User: What chemical problem does this site pose? The target is the signal transduction protein TRAP from Aliicoccus persicus, and I have one starting minibinder.
Target sequence: MNLYLTTGTINYFLNAKKDDGNFLLSGNGERGIAYYEAEASQGLFNTGEEFEISHTHGDLSEENTMLVIHINTSAQKRAAARTKMNDLIDGLETTNGVQAYRVGKMQDKYSFVIVVQFVNSDAYKAFSNSDLYESTVSNDALKSLRDEESMFSNANSRSYYVPIKDLDEEDLEDSF
Starting design: MKKYTYENYINFSLTAKTKEQAEEYKKMLIEKIKNTSQLSEEAKQKLIEKALSKSTDDNYTIDLDVEEVKEEQ

This is the structural model for those sequences.
Amino acid sequence: MNLYLTTGTINYFLNAKKDDGNFLLSGNGERGIAYYEAEASQGLFNTGEEFEISHTHGDLSEENTMLVIHINTSAQKRAAARTKMNDLIDGLETTNGVQAYRVGKMQDKYSFVIVVQFVNSDAYKAFSNSDLYESTVSNDALKSLRDEESMFSNANSRSYYVPIKDLDEEDLEDSF
Amino acid sequence: MKKYTYENYINFSLTAKTKEQAEEYKKMLIEKIKNTSQLSEEAKQKLIEKALSKSTDDNYTIDLDVEEVKEEQ
């Protein structure tokens, strides 16, 4: 089972869903993330990322808010990244408002994605104030995973998405 | 009614061994920032300006981040 992710403009994805709705969509300003789970690529995305899912909880839904973490590690930081992912997963079991999560690895096994869905933004805000968040996915936690020895380091990132219905209409108009 | 529309955080880091590599890396980093789909154009410009302001004369490490949060009240 794999997780397929791509980002782009909300209006591009809304038009694509009219023709083929076999993906889920969440918004981040005028931008969005499209995603789906499958055993193999369904050819829905021209660009994007493929992650082999290692951990699954709950059912993914467009009605939830969504936290997406990208961790691009190295051989030197791989163990630290795995420890933070495991700590996060363990703590998510007791985190109020968590509806679903997925953990995936790219083919190279050094890049990870973590997707956590919350029932609403209040639940995410409460999580963002927690010790778990600070130790695992905070700005400082993500910076601690950087590879200082690599000539070609990739970014570590945290992005938070909301249901399309909750987006600011002004942001959607700008993306036309 | 209160809406939370989005949050983005991204950290770019690299370390070069020579000044020439640091300048090459800085150019590559700027291209990565331009091509990311995780940031608004405003956040991209802010991050590019930070990258351009970094001296490579004595420090061959570039560590940049940006965070954007938009909340509707």
């Amino acid at each position: 089972m794999n997780l397929y992710l791509t980002t782009g403009t909300i209006n591009y994805f809304l038009n694509a869903k009219k023709d083929d709705g076999n993906f889920l969509l969440s918004g981040n300003g005028e931008r969005g993330i499209a995603y789906y789970e499958a055993e193999a690529s369904q050819g829905l995305f021209n660009t994007g990322e493929e992650f082999e899912i290692s951990h699954t909880h709950g059912d993914l839904s467009e009605e939830n808010t969504m936290l997406v973490i990208h961790i691009n590690t190295s051989a030197q930081k791989r163990a630290a990244a795995r420890t933070k992912m495991n700590d996060l997963i363990d703590g998510l079991e007791t985190t109020n408002g968590v509806q679903a999560y997925r953990v995936g690895k790219m083919q190279d096994k050094y890049s990870f994605v973590i997707v956590v869905q919350f029932v609403n933004s209040d639940a995410y805000k409460a999580f963002s104030n927690s010790d778990l968040y600070e130790s695992t996915v905070s700005n400082d936690a993500l910076k601690s995973l950087r590879d200082e020895e690599s000539m070609f380091s990739n970014a570590n990132s945290r992005s938070y998405y909301v249901p399309i219905k909750d987006l600011d209409e002004e942001d959607l108009e700008d993306s036309f | 009614m209160k809406k939370y529309t989005y949050e983005n955080y991204i950290n770019f880091s690299l370390t070069a061994k020579t000044k020439e590599q640091a300048e090459e890396y800085k150019k590559m980093l700027i291209e990565k920032i331009k091509n990311t789909s995780q940031l608004s154009e405003e956040a991209k410009q802010k991050l590019i300006e930070k990258a351009l302001s970094k001296s490579t004369d004595d420090n061959y490490t570039i560590d940049l981040d940006v965070e954007e949060v938009k909340e509707e009240q």

Model: The site mixes very different neighbours. The target offers an exposed strand (N156 to Y160), basic residues (R31, K125, K143, R146, R158), an acidic patch (D166, D168, D171) and a greasier loop around M151 and F152. A binder has to pair with the strand, answer each charge with its opposite and still cover the apolar spots. The starting design lays its first strand along the target's strand. Keep in mind that the structures and the binding effects here are all computed, not measured, and may be mistaken.

User: Take N to I at position 11 with T to S at position 15. Is that likely to be harmful to binding?

Model: N11 lies against target K143 and pairs backbone to backbone with N156, while T15's side chain hydrogen-bonds to the backbone of E148. The pair is not likely to be harmful; the prediction is a benefit, and this design becomes the baseline. I11 keeps the backbone pairing and covers both K143 and N156, while S15 has only slight contact with E148 and S150. Isoleucine's apolar bulk may cover the strand better than asparagine, though the two changes are not separated.

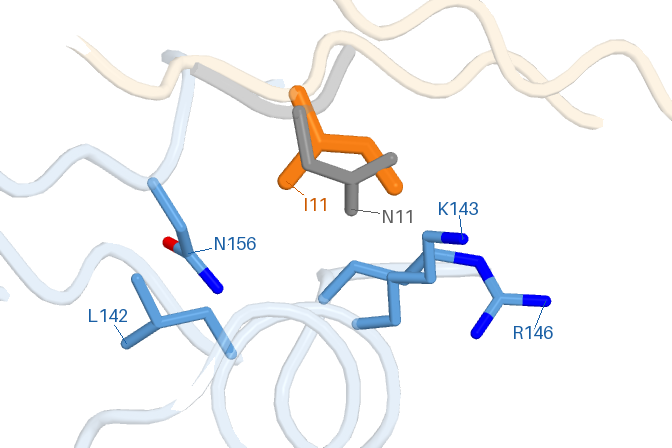
N to I at position 11, old side chain in gray and new in orange, with target residues L142, K143, R146 and N156 in blue. Only one of the repeated predictions is pictured each time, with dashes for its possible hydrogen bonds; the description keeps to bonds found in a majority of the models.

User: Now N to Q at position 8 and I to L at position 11. Assuming that were built, would it beat the baseline?

Model: N8 hydrogen-bonds to target N28 and S159; I11 rests on K143 and N156. Probably not: it is predicted to fall short, so the baseline stays. Q8 keeps S159 but loses N28, and L11 shifts toward K143 and R146 with its backbone pairing intact. Nearby, I10 loses its contacts with A155 and S157. The lost N28 bond is a plausible cause, but the pair doesn't prove it.

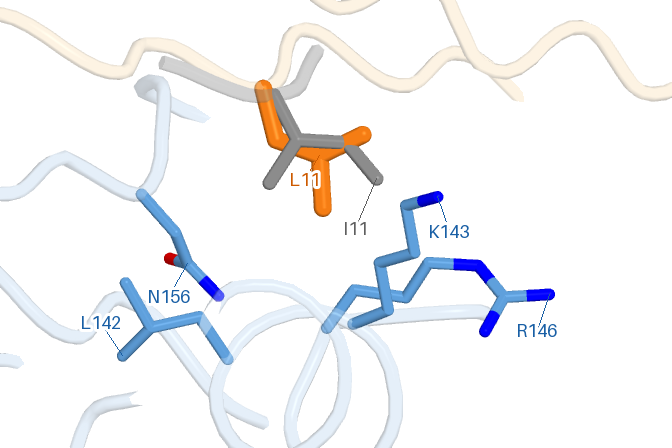
I to L at position 11, with target residues L142, K143, R146 and N156.

User: Next, four changes: Y to R at position 9, K to I at 32, S to H at 37 and K to L at 70. Should I expect a boost?

Model: Y9 covers target N139 and L142, K32 touches F152 and bonds to N154, S37 bonds to T7, and K70 forms salt bridges with D168 and D171. No, expect a steep decline by prediction; the baseline stays. The model can't place the new side chains with confidence. One likely factor is the loss of both an aromatic ring at 9 and a positive charge facing two aspartates, but four changes at once hide the culprit.

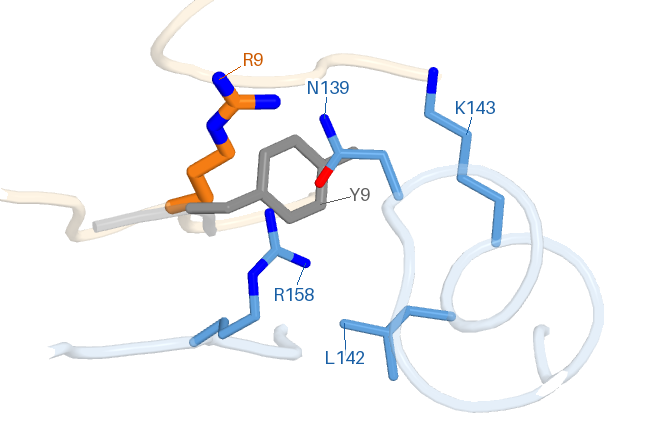
Y to R at position 9, with target residues N139, L142, K143 and R158.

User: What about F to Y at position 12 with D to Y at position 63? Does that make the binder stickier?

Model: F12 sits on target A155, and D63 forms a salt bridge with R146. No, it is predicted to be far less sticky, and the baseline is unchanged. Neither new residue gets a reliable placement. Tyrosine at 63 carries no charge to answer R146, which may matter more than one added hydroxyl at 12, but the pair leaves that open.

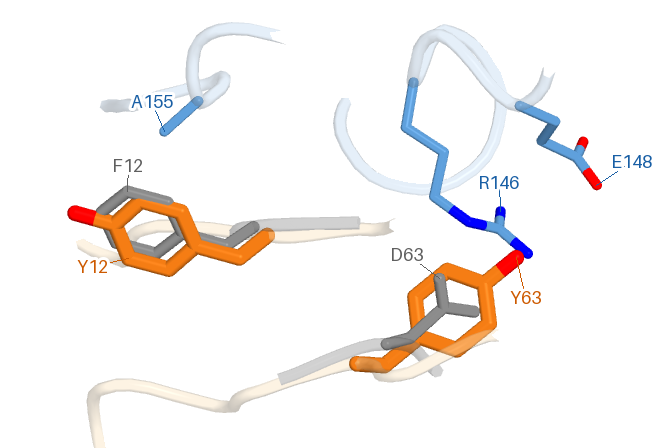
D to Y at position 63 and F to Y at position 12, laid onto the earlier design's pose, with target residues R146, E148 and A155.

User: Help me understand the effect of Y to E at position 9 with E to T at position 72.

Model: Y9 covers target N139 and L142 and pairs through its backbone with R158; E72 has no steady contact. Predicted recognition suffers badly, so the baseline stays, and again the interface can't be modelled reliably. Glutamate might have welcomed nearby R158 and K143, so losing the aromatic ring looks the likelier problem. Position 9 is the stronger suspect, though not an isolated one.

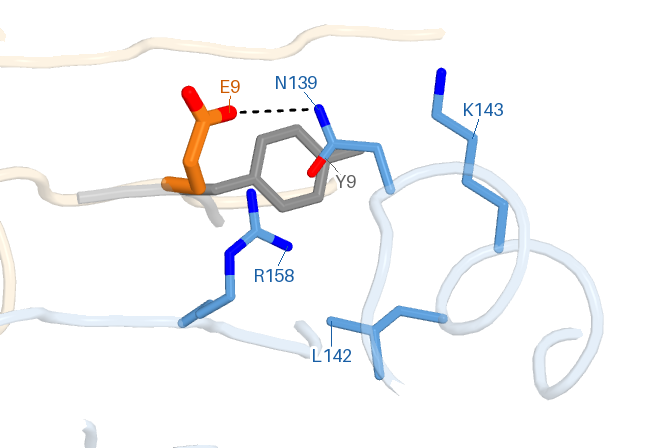
Y to E at position 9, with target residues N139, L142, K143 and R158.

User: Tell me if this set compromises binding: Y to I at position 4, T to L at 5, I to L at 11 and S to T at 37.

Model: Y4 touches target L167 and D168 and bonds to D171, T5 makes slight contact with Y160 and V162, I11 covers K143 and N156, and S37 bonds to T7. It doesn't; binding is predicted to strengthen, and this is the new baseline. I4 now nestles against Y124, K125 and Y160, with its backbone bonded to S121. L5's contacts stay slight, L11 reaches K143 and R146, and T37 keeps its T7 bond. Apolar isoleucine probably suits the two tyrosines, though credit belongs to the set.

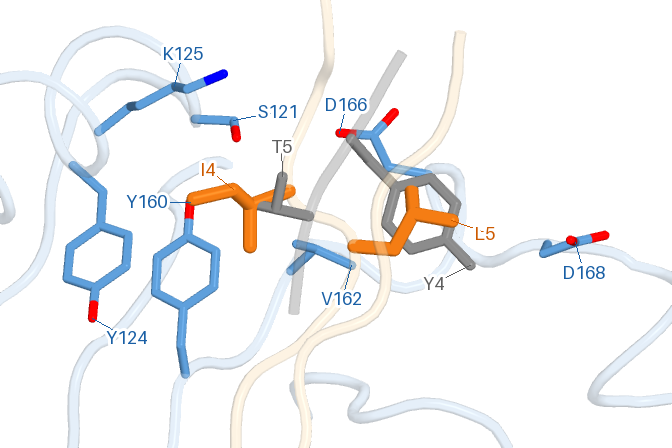
Y to I at position 4 and T to L at position 5, the old binder laid onto the new pose, with target residues S121, Y124, K125, Y160, V162, D166 and D168.

User: Is E to S at position 7 with E to D at position 68 likely to be harmful?

Model: E7's side chain bonds to target Y124 and forms a salt bridge with R158, while its backbone bonds to N28 and Y160. E68 forms a salt bridge with R31. Yes, the prediction is harm, and the baseline holds. S7 keeps only the Y160 backbone pairing, and D68 has no steady contact. Serine has no charge for R158, and aspartate may be too short for R31.

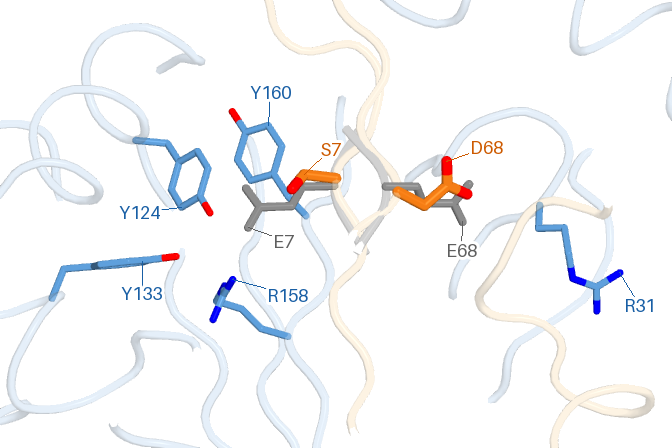
E to S at position 7 and E to D at position 68, with target residues R31, Y124, Y133, R158 and Y160.

User: Suppose I to Y at position 4 and L to V at position 14 were built. Would that beat the baseline?

Model: I4 covers target Y124, K125 and Y160 and bonds to S121 through its backbone; L14 rests on F152. Probably not; it is predicted to fall short, and the baseline stays. Y4 still meets S121, K125 and Y160 but loses Y124 and the backbone bond, and K2's backbone bond to K125 goes too. V14 keeps F152. Tyrosine's bulk may fit this spot poorly.

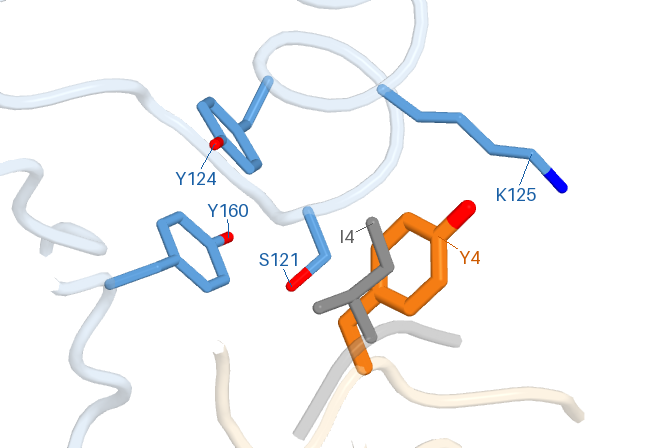
I to Y at position 4, with target residues S121, Y124, K125 and Y160.

User: Should I expect Y to R at position 9 with S to M at position 15 to boost binding?

Model: Y9 covers target N139 and L142; S15's side chain bonds to the backbone of E148, and its own backbone pairs with M151. No, expect a large predicted decline, with the baseline kept. Neither replacement can be placed with confidence. Arginine lacks the aromatic ring and adds positive charge near R158 and K143, a plausible reason, though the change at 15 may contribute.

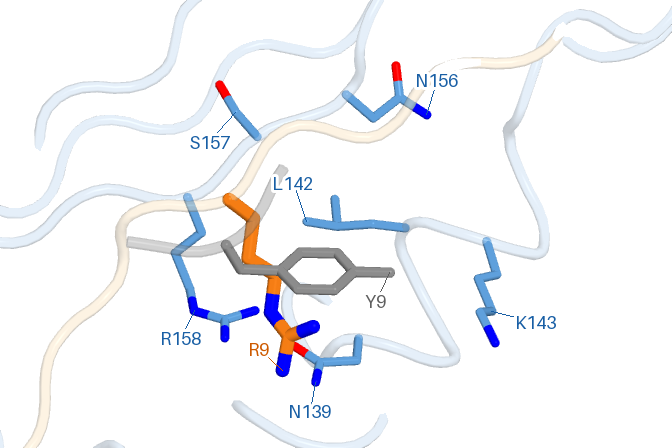
Y to R at position 9, laid onto the earlier design's pose, with target residues N139, L142, K143, N156, S157 and R158.

User: Does K to E at position 32 with T to P at position 37 make it stickier?

Model: K32 touches target F152 and S153, and T37 both bonds to and covers T7. No, less sticky by prediction, so the baseline remains. E32 keeps only a trace of contact with F152, and P37 only a little with T7 and R31. Proline has no hydroxyl with which to replace threonine's bond, which probably hurts, but the effect of 32 is not separated.

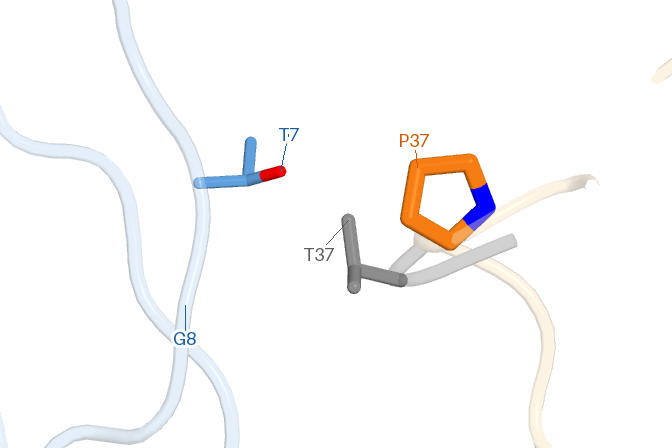
T to P at position 37, with target residues T7 and G8.

User: I wonder about I to V at position 4, S to W at 13, M to W at 28 and L to S at 39. How do they affect recognition?

Model: I4 covers target Y124, K125 and Y160, S13 sits by R146, M28 touches M151, and L39 has slight contact with R31. Predicted recognition suffers severely; the baseline stays. The model gives no trustworthy placement for the new residues. Two bulky tryptophans may simply be too large here, but nothing isolates them.

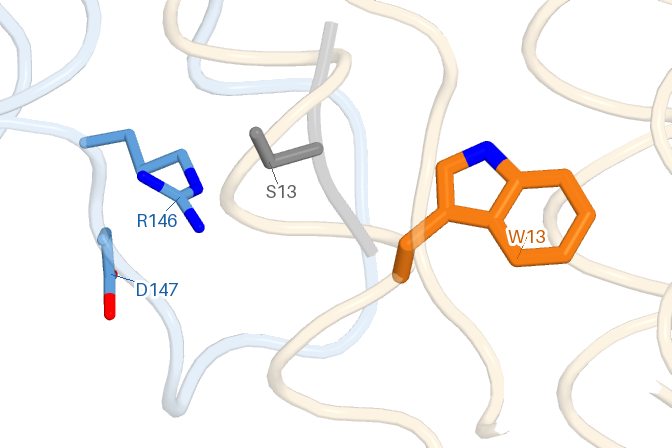
S to W at position 13, laid onto the earlier design's pose, with target residues R146 and D147.

User: Tell me if Y to S at position 9, L to N at 11, K to R at 32 and E to D at 67 compromise binding.

Model: Y9 covers target N139 and L142, L11 covers K143 and R146, K32 touches F152 and S153, and E67 bonds to N139 and forms a salt bridge with R158. Yes, binding is predicted to be badly compromised, and the baseline stands. S9 bonds to N139 but loses L142; N11 bonds to R146; R32 gains bonds to N154 and the backbone of S153; D67 loses R158. The new polar bonds apparently don't repay the lost apolar cover and salt bridge.

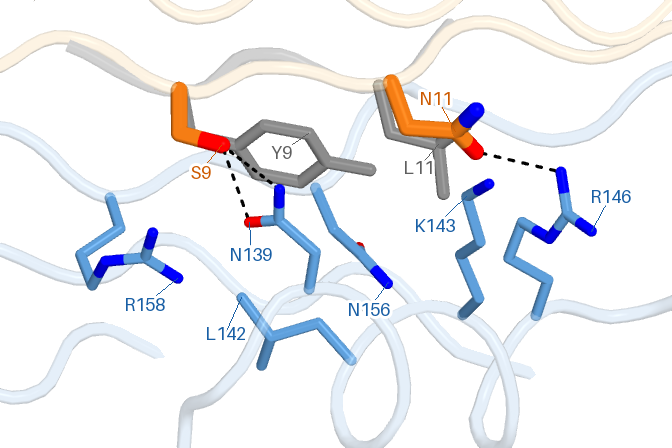
Y to S at position 9 and L to N at position 11, with target residues N139, L142, K143, R146, N156 and R158.

User: Is Y to L at position 6 with M to L at position 28 likely to be harmful?

Model: Y6 lies over target N28 and G29; M28 touches M151. Yes, strongly harmful by prediction, so no new baseline. L6 keeps N28 but loses G29, and L28 moves to F152. Farther off, the backbone bonds from K2 to K125 and from I4 to S121 disappear. Losing the aromatic ring at 6 may be part of it, but the contacts don't fully explain so large a drop.

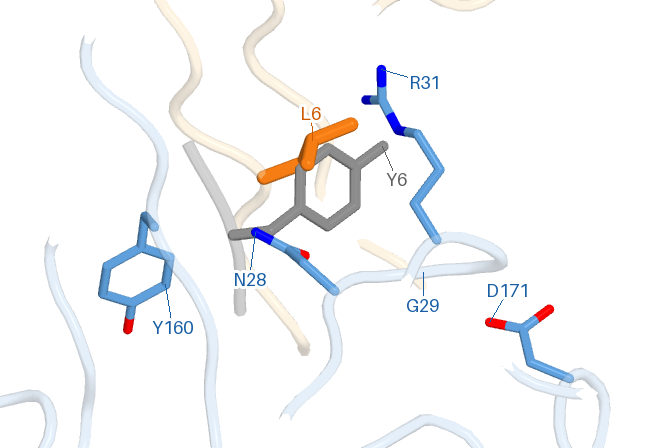
Y to L at position 6, with target residues N28, G29, R31, Y160 and D171.

User: Would I to A at position 4, K to R at 32, D to H at 63 and E to R at 68 beat the baseline if built?

Model: I4 covers target Y124, K125 and Y160, K32 touches F152 and S153, D63 forms a salt bridge with R146, and E68 does so with R31. Probably not; it is predicted to fall far short, and the baseline stays. The whole pose shifts. A4 and R32 keep only slight contacts, H63 touches R146 without the salt bridge, and R68 finds no steady partner. Losing two acids that faced arginines is a likely contributor, as is alanine's small size.

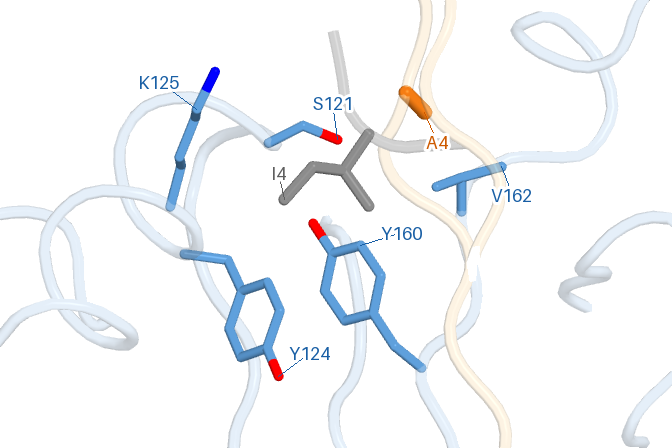
I to A at position 4, with target residues S121, Y124, K125, Y160 and V162.

User: Should I expect L to M at position 11 with F to Y at position 12 to boost binding?

Model: L11 covers target K143 and R146 and pairs with N156; F12 sits on A155. Yes, a boost is predicted, and this becomes the baseline. M11 keeps the pairing and spans K143, R146 and N156, while Y12 stays on A155. E7 also regains Y124, and S13's backbone bonds to S153. Methionine's long, flexible side chain may explain the wider cover, though the two changes share the credit.

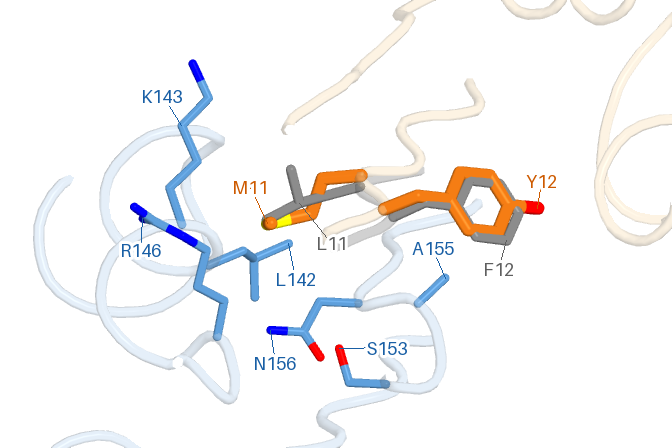
L to M at position 11 and F to Y at position 12, with target residues L142, K143, R146, S153, A155 and N156.

User: Does I to Y at position 4 with I to T at position 10 make it stickier?

Model: I4 covers target Y124, K125 and Y160, and I10 covers A155 and S157. No, less sticky by prediction; the baseline stays. Y4 has only slight contact with S121, D166 and D171, and T10 keeps S157 but loses A155. New bonds from T37 to T7 and Q38 to S159 don't make up for it. Swapping two apolar residues for more polar ones probably costs cover.

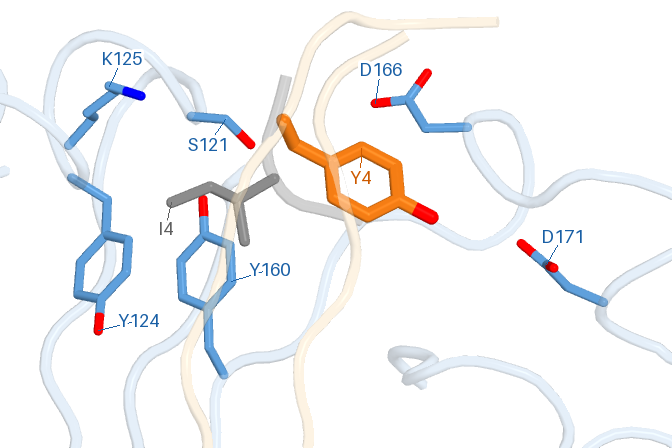
I to Y at position 4, with target residues S121, Y124, K125, Y160, D166 and D171.

User: So which design is best overall?

Model: The one with M11 and Y12, predicted to bind far better than the starting design. It also carries I4, L5, S15 and T37.
Best design: MKKILYENYIMYSLSAKTKEQAEEYKKMLIEKIKNTTQLSEEAKQKLIEKALSKSTDDNYTIDLDVEEVKEEQ

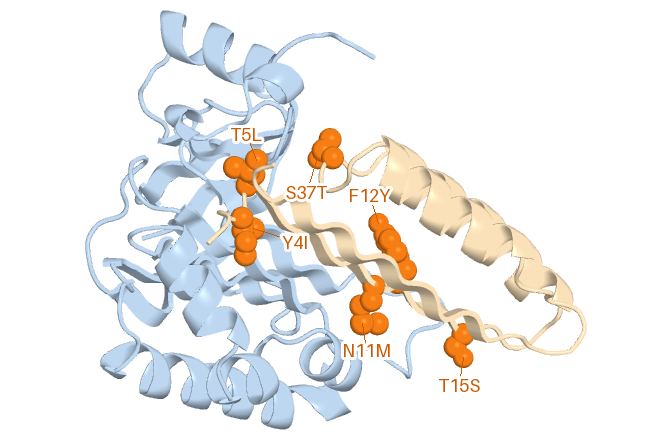
The whole final complex, target in pale blue and binder in pale orange, with the side chains that differ from the start as orange spheres.

User: What does this target want from a binder?

Model: The predictions favor a first strand that pairs with target N156, R158 and Y160. Keep tyrosine at 9: arginine, glutamate and serine all came with steep predicted losses, always alongside other changes. Tyrosine at 6 also looks worth keeping. Position 11 favors an apolar side chain, with methionine in the best design, and position 4 favors isoleucine: tyrosine, valine and alanine all appeared in weaker sets. Keep acids at 7, 63, 67 and 68 to face R158, R146 and R31, and lysine at 70 for D168 and D171. At 37, a small hydroxyl residue suits T7. Avoid stripping or reversing those charges, putting proline at 37, or crowding 13 and 28 with tryptophan. Most of these changes were tested in company, so treat each as a strong hint, not a proven rule.